The target is the bacterial phosphocarrier protein HPr.

Target sequence: MVSQKITIKNPSGLHARPASILAQAAGKCSSNVIIVYGEKRIQVKSILNIMAAAIKCGTEVELQCTGETEEEDLKTLVTLIESGLGE

Starting antibody Fv, numbered sequentially along each chain: VH: QVQLVQSGAEVKKPGASVKVSCKASGYISELATINWMRQAPGQGLEWMGWILILVGIGKYADKFQGRVTFTLDTSISTAYMELSRLRSDDTAVYYCARALLDEKAFDYWGQGTLVTVSS VL: DVVMTQSPLSLPVTLGQPASISCRSSQSLVDSDGINFLHWYLQKPGQSPQLLIYKASNRASGVPDRFSGSGSGTDFTLKISRVEAEDVGVYYCMQSLGRTATFGQGTKLEIK

Modelled complex:
């Protein structure tokens, strides 16, 4: 498992369109992808799990990747989130 | 080294559609967008939108929303721009360009495709 | 909508002399990390545009050091310390903060 703390920068946070982009990107990863936010553990490949978490702009979360490609997948998803998830 | 090679010039009548291709050679990161611009004769550059390579989701400039569609065929490393309901003021050179997500600058450009719309 | 305004629109320059092009944005182009998403392109006659400067002040690969970019927020400048014949063309600034991109009108640089 590799992990990195990251701040959600897109203005709308992890709602409909940003959540869809993140879930689709995670779905292309071989790794198991989890966001840890407080006591919550969010399955990032599930758009419903992301939206239910109601994560807002400015929130710091921990992104975790576990698997054979965990380092590559973490880099990919971190870059995508930092770019603003299409926003 | 990356190259973007676009399809050849097109002549279209008003009301038709045009589909311009942009084929990448060399390494293209999936953490990039393909951006589309146009330049009418003697005019400046106008941004039309982008498509995110990783997931195939596009963003369109408001002016073109509803008339333009961006697609990808990753099996042949090619992006497409389709513009419908053409008018004479759509006559322009159309460009594709790559932008890395963390740079958002257009570092590689296609050679341009002239689309002429005339009766 | 972000409006990008270049000045001047036409720039005749004596060979070997400095040149300066201004770009002003209707909105700040600084992100939350202090990065300015303002870029400069040169379109030489008959060619596609090429990237000169990205993120306000970074030279793209292969760009001579006589080109420099500066500025922050809403006001940006491209400078050429000594203009050469190969520098002729139209210079564009472009913002890419957020979801969209917007070009300035262009500045045509000519040798007088």
């Amino acid at each position: 498992m590799v992990s990195q703390k990251i701040t959600i920068k897109n203005p709308s946070g992890l709602h409909a369109r940003p959540a869809s982009i993140l879930a689709q990107a995670a779905g292309k990863c071989s790794s198991n992808v989890i966001i840890v936010y407080g006591e919550k553990r969010i399955q990032v490949k599930s758009i419903l799990n992301i939206m239910a978490a109601a994560i807002k702009c400015g929130t710091e979360v921990e992104l975790q990747c576990t698997g054979e490609t965990e380092e590559e997948d973490l880099k990919t998803l971190v870059t995508l989130i930092e770019s603003g998830l299409g926003e | 080294q990356v190259q973007l090679v676009q399809s050849g010039a097109e002549v279209k009548k008003p009301g038709a559609s045009v589909k311009v291709s942009c084929k990448a050679s060399g390494y293209i990161s999936e953490l990039a967008t393909i951006n589309w611009m146009r330049q009418a004769p003697g005019q400046g550059l106008e941004w039309m939108g982008w498509i995110l390579i990783l997931v195939g989701i596009g963003k369109y400039a408001d002016k073109f929303q509803g008339r333009v569609t961006f697609t990808l065929d990753t099996s042949i490393s090619t992006a497409y721009m389709e513009l419908s309901r053409l008018r004479s003021d759509d006559t322009a050179v159309y460009y594709c360009a790559r932008a890395l997500l963390d740079e958002k600058a257009f570092d590689y450009w296609g050679q341009g495709t002239l689309v002429t719309v005339s009766s | 909508d972000v409006v990008m305004t270049q000045s001047p629109l036409s720039l005749p320059v004596t060979l070997g002399q400095p040149a300066s092009i201004s770009c002003r944005s209707s909105q700040s182009l600084v992100d939350s990390d202090g990065i300015n998403f303002l870029h400069w392109y040169l379109q030489k006659p008959g060619q596609s545009p090429q990237l000169l400067i990205y993120k306000a002040s970074n030279r793209a690969s292969g760009v001579p050091d006589r080109f420099s970019g500066s500025g922050s927020g809403t006001d940006f400048t491209l400078k050429i310390s000594r203009v050469e014949a190969e520098d002729v063309g139209v210079y564009y600034c472009m913002q890419s903060l957020g979801r969209t991109a917007t070009f300035g009108q262009g500045t045509k640089l000519e040798i007088k």

All structures here are predicted, and the effect of each mutation is inferred from those predictions rather than measured.

The first trial makes VH L54V, and computed binding goes down. In the starting design, VH Leu54 forms a backbone hydrogen bond with the target's Lys28, but with valine the complex cannot be modelled confidently. Valine has the same backbone groups, so its shorter, beta-branched side chain may be a poorer fit for this part of CDR-H2.

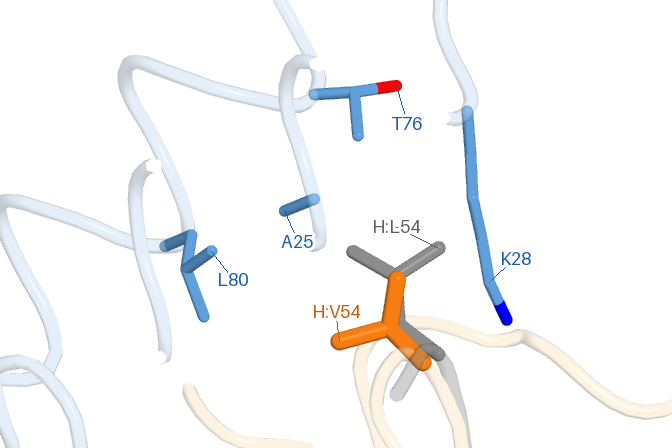
VH L54V, with the old side chain in gray, the new one in orange, and target residues Ala25, Lys28, Thr76 and Leu80 in blue. The close-ups each come from a single predicted structure, whose polar contacts are dashed; the discussion ignores those that don't recur across predictions.

VH G58E, also made on the starting design, is computed to be unfavorable. VH Gly58 has a backbone hydrogen bond to the target's Arg17. A glutamate might seem a natural partner for arginine, yet the variant yields no reliable pose in which to look for a salt bridge.

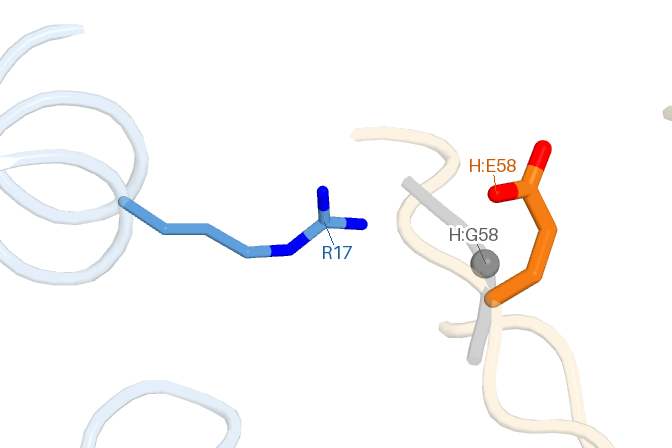
VH G58E beside the target's Arg17.

With VH L31D, computed binding drops. VH Leu31, in CDR-H1, rests against the target's Thr76 and Thr79, while the aspartate variant's placement is uncertain. Threonine is polar but offers a methyl group for hydrophobic contact, which a small, strongly hydrated carboxylate probably cannot use as leucine does.

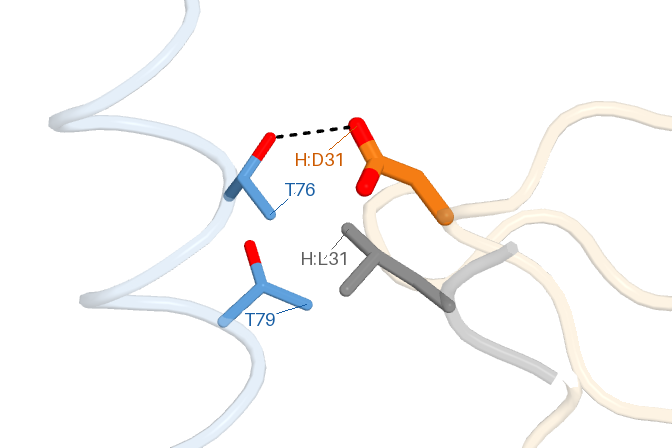
VH L31D with the target's Thr76 and Thr79.

The next trial, VH G58M, lowers computed binding. The prediction is too uncertain to show whether the backbone bond to the target's Arg17 survives. Since a neutral side chain and a charged one both fare poorly, this position may depend on glycine's small size or backbone freedom.

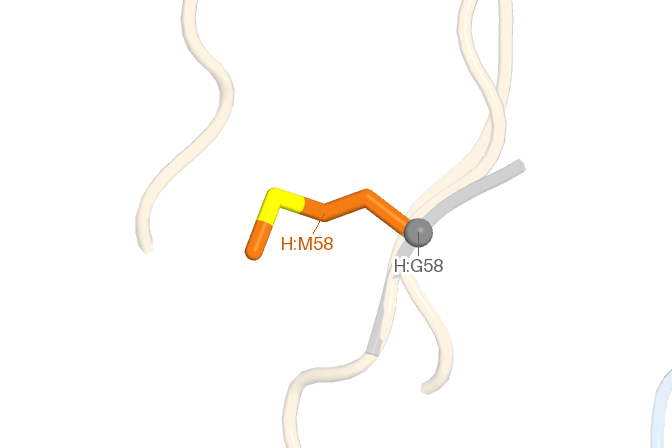
VH G58M, with no target residue near enough to be drawn.

VH D102L sends computed binding up sharply. VH Asp102, in CDR-H3, has no consistent contact with HPr, whereas leucine lies against Thr79, Glu82 and Ser83 on a target helix. The gain plausibly comes from covering the nonpolar parts of those side chains, and perhaps from removing a negative charge near the target's Glu82. This variant becomes the best design so far, and the following trials build on it.

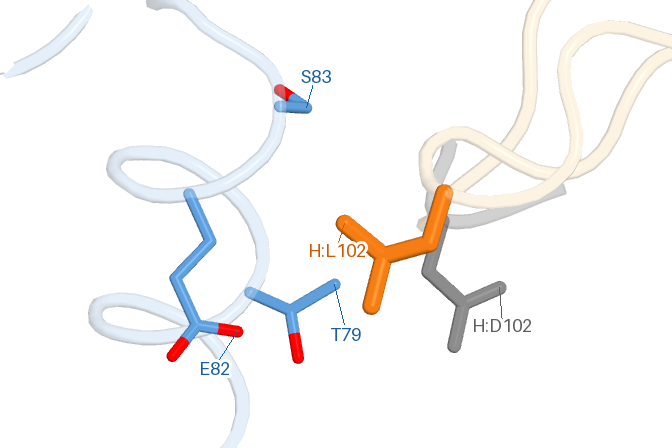
VH D102L with the target's Thr79, Glu82 and Ser83.

Next door, VH L101F is computed to be strongly unfavorable. VH Leu101 sits against the target's Leu80 and Ser83, and with phenylalanine no dependable arrangement of the complex emerges. Both side chains are hydrophobic, so the likely problem is shape: a broad, rigid ring may not fit where leucine does.

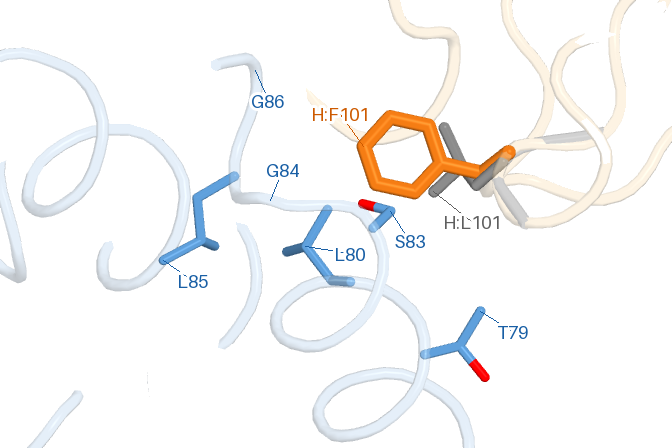
VH L101F laid onto the earlier design's pose, among target residues including Leu80, Ser83 and Leu85.

Computed binding falls steeply with VH G58D. The aspartate keeps the backbone hydrogen bond to the target's Arg17 but adds no salt bridge, and VH Lys104 loses its hydrogen bond to the backbone of the target's Ser83. These changes do not fully explain so large a loss, though it fits the idea that CDR-H2 needs glycine here.

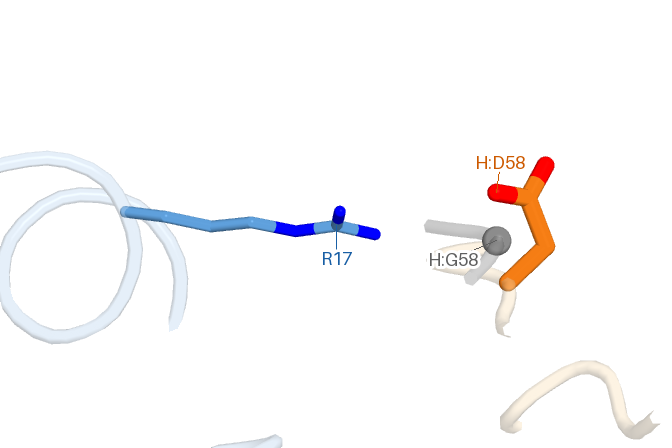
VH G58D next to the target's Arg17.

The trial of VH L31F also brings a large fall in computed binding. Where leucine touches the target's Thr76 and Thr79, phenylalanine touches its Ala25, Lys28 and Thr76, and the binder shifts. New contacts appear, including a salt bridge from VH Glu30 to the target's Lys28. However, VH Leu54 loses its backbone bond to that lysine, VH Trp50 leaves the target's Gly86, and VH Val55 leaves its Ala25. The ring seems to find room at the expense of the fit of CDR-H2.

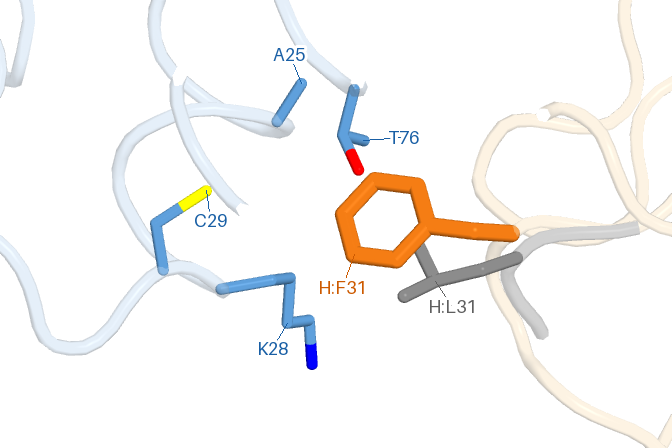
VH L31F, with the old binder laid onto the new pose, near the target's Ala25, Lys28, Cys29 and Thr76.

VH L102Q takes computed binding down. Glutamine retains leucine's contact with the target's Thr79 but gives up its Glu82 and Ser83. Glutamine is uncharged, which suggests that leucine's advantage over the original aspartate involves hydrophobic packing and goes beyond removing a charge.

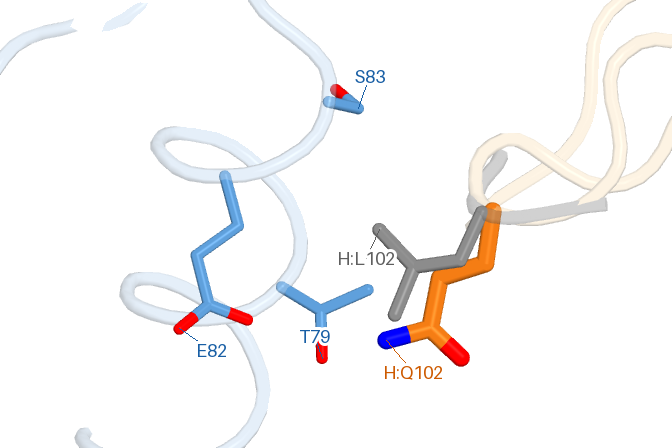
VH L102Q alongside the target's Thr79, Glu82 and Ser83.

VH L52M is computed to be favorable. VH Leu52 only grazes the target's Ile21 and Leu80, while methionine settles against that Leu80. Nearby, VH Ile57 gains contact with the target's Arg17. Methionine's longer, unbranched chain probably reaches this hydrophobic patch more easily. The best design so far now carries VH L52M+D102L.

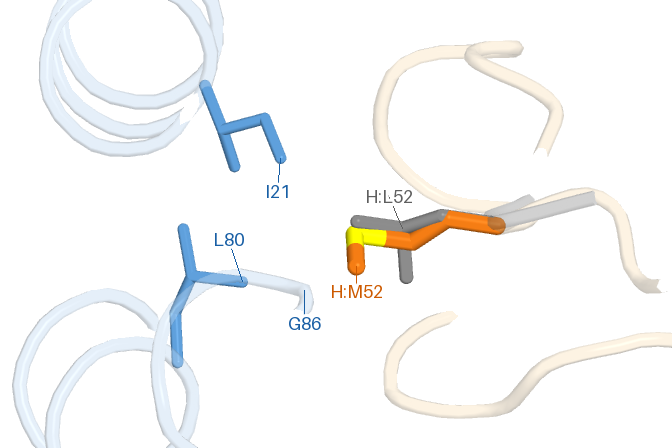
VH L52M with the target's Ile21, Leu80 and Gly86.

Computed binding is essentially unchanged by VH K104R. Lysine donates a hydrogen bond to the backbone of the target's Ser83, a residue that arginine only brushes. Elsewhere, VL Arg99 gains contact with the target's Gly86, and VH Ile57 parts from its Arg17. These changes may offset each other, or the hydrogen bond may contribute little. Lysine is kept.

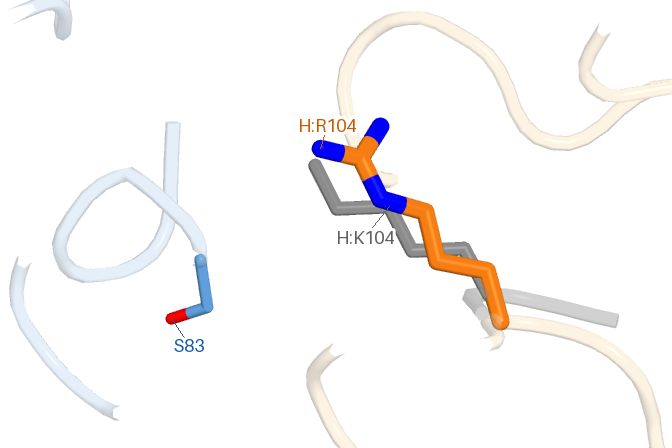
VH K104R near the target's Ser83.

With VH M52V, computed binding goes down by a wide margin. Methionine reaches the target's Leu80, but the valine variant cannot be placed on HPr with any certainty. Valine is shorter than even the original leucine and presumably leaves a gap over the hydrophobic patch.

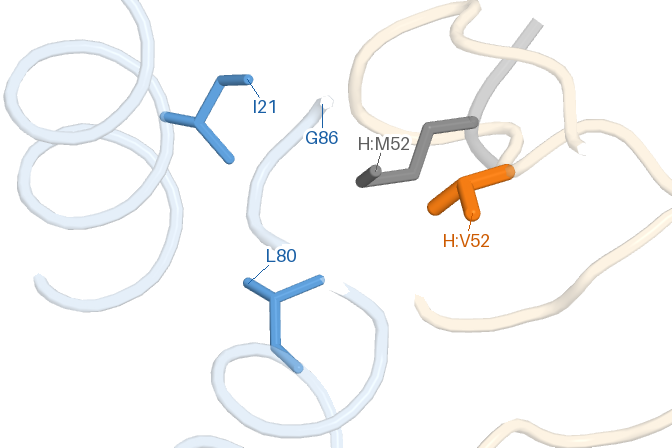
VH M52V and the target's Ile21, Leu80 and Gly86.

The mutation VH L102K is computed to be unfavorable. Like glutamine, lysine keeps only the contact with the target's Thr79, and it forms no salt bridge with the target's Glu82. VH Met52 gains contact with the target's Ile21, but VH Leu101 loses its hold on Leu80 of HPr, as does VH Ile57 on Arg17. This stretch of helix appears to suit a compact hydrophobic group better than a complementary charge.

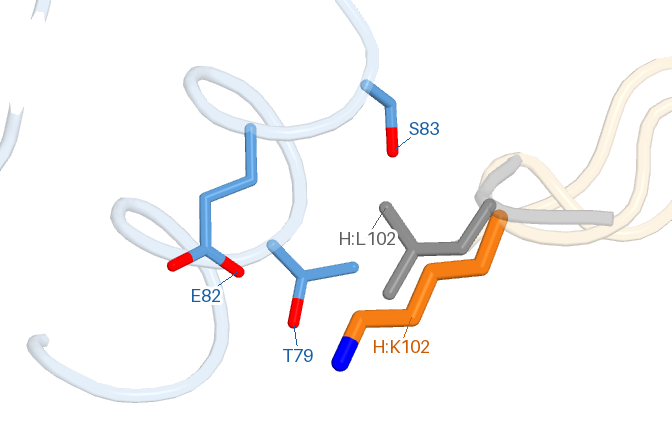
VH L102K beside the target's Thr79, Glu82 and Ser83.

In the light chain, VL D33Y greatly reduces computed binding. VL Asp33, in CDR-L1, forms a salt bridge with the target's Lys9, whereas tyrosine finds no stable partner. The binder moves, breaking the backbone bond from VH Leu54 to the target's Lys28 and separating VH Leu101 from its Leu80. The salt bridge may therefore help to orient the whole Fv.

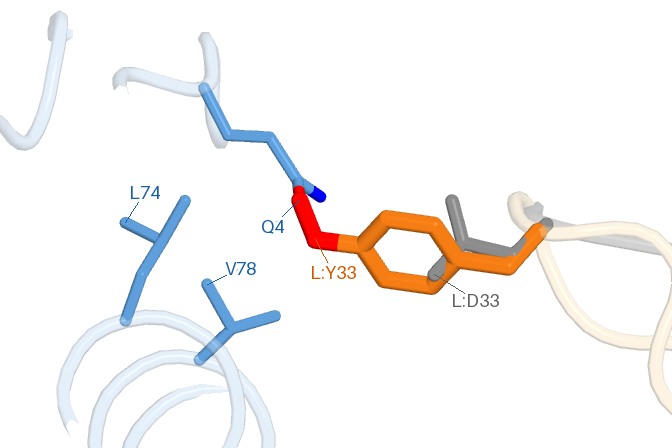
VL D33Y, with the old binder laid onto the new pose, near the target's Gln4, Leu74 and Val78.

VL S32W is computed to be highly unfavorable. VL Ser32 makes only glancing contact with the target's Lys9, and the tryptophan variant has no trustworthy pose. One possibility is that the bulky indole crowds that lysine and disturbs its salt bridge with VL Asp33.

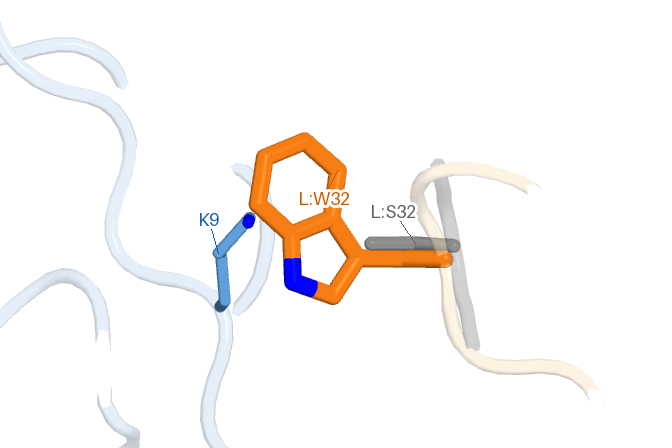
VL S32W laid onto the earlier design's pose, beside the target's Lys9.

Computed binding goes up with VL R99G. VL Arg99, in CDR-L3, lies against the target's Glu87, while glycine merely skims its Gly86 and Glu87. The gains appear in CDR-H2: VH Lys59 now hydrogen bonds to the backbone of the target's Gly86, VH Met52 adds the target's Ile21, and VH Ile57 exchanges the target's Arg17 for its Gln24. Removing a long side chain may let the heavy chain seat better, outweighing any attraction between arginine and glutamate. The mutation joins the best design so far.

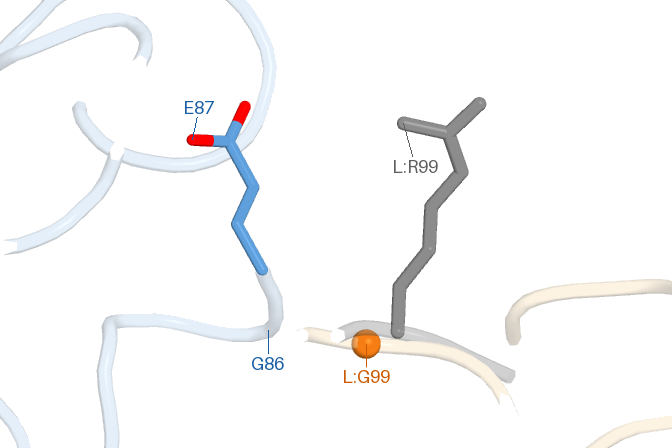
VL R99G with the target's Gly86 and Glu87.

On that design, VH M52T lowers computed binding. Methionine spans the target's Ile21 and Leu80, but threonine makes no lasting contact with HPr, and a new contact between VH Ile57 and the target's Ser20 does not compensate. As with valine, the side chain is probably too short, and its hydroxyl is ill suited to a hydrophobic patch.

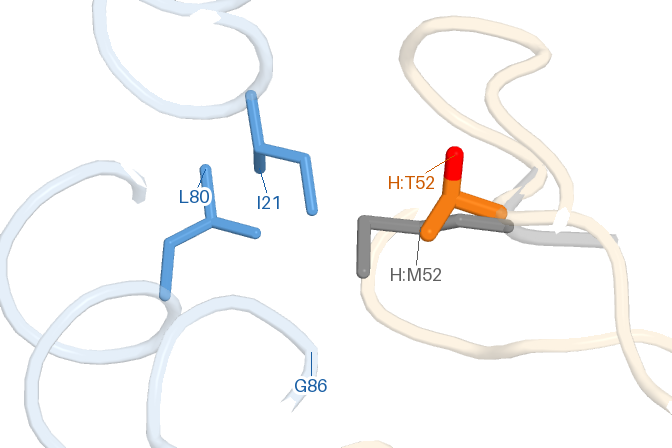
VH M52T near the target's Ile21, Leu80 and Gly86.

The best design overall combines VH L52M+D102L with VL R99G. Its computed binding is far above that of the start, and its interface is predicted with confidence.

Final sequence: VH: QVQLVQSGAEVKKPGASVKVSCKASGYISELATINWMRQAPGQGLEWMGWIMILVGIGKYADKFQGRVTFTLDTSISTAYMELSRLRSDDTAVYYCARALLLEKAFDYWGQGTLVTVSS VL: DVVMTQSPLSLPVTLGQPASISCRSSQSLVDSDGINFLHWYLQKPGQSPQLLIYKASNRASGVPDRFSGSGSGTDFTLKISRVEAEDVGVYYCMQSLGGTATFGQGTKLEIK

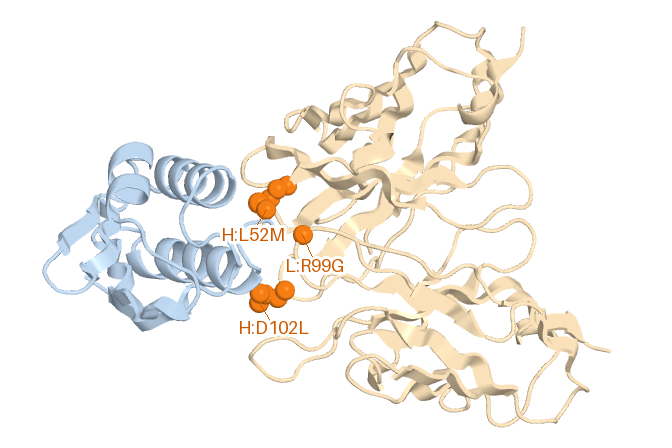
The whole final complex, with HPr in pale blue, the binder in pale orange, and the side chains that differ from the start as orange spheres.

Against HPr, the predictions favor hydrophobic side chains of well-matched length and shape on the target's helices. Methionine at VH 52 reaches the target's Ile21 and Leu80, and leucine at VH 102 covers its Thr79, Glu82 and Ser83. Leucines at VH 31 and VH 101 meet the target's Thr79 and Leu80, respectively. VH Trp50, VH Val55 and VH Ile57 add further packing, although no trial varies them.

Around this core, the predictions favor keeping VH Leu54 and VH Gly58, with their backbone bonds to the target's Lys28 and Arg17, and the negative charge of VL Asp33 facing the target's Lys9. The untested VL Asp31 also pairs with that lysine in the final design. VH Lys59 and VH Lys104 bond to the target's backbone, though arginine does about as well at VH 104. Small residues are preferred at VL 32 and VL 99.

The changes to avoid, by these predictions, are shorter side chains at VH 52 and VH 54, polar or charged ones at VH 102, aspartate at VH 31, replacement of VH Gly58, and aromatic rings at VH 31, VH 101, VL 32 and VL 33. A nearby opposite charge on the target is not enough to justify a mutation, since neither an acid near its Arg17 nor a lysine near its Glu82 raises computed binding.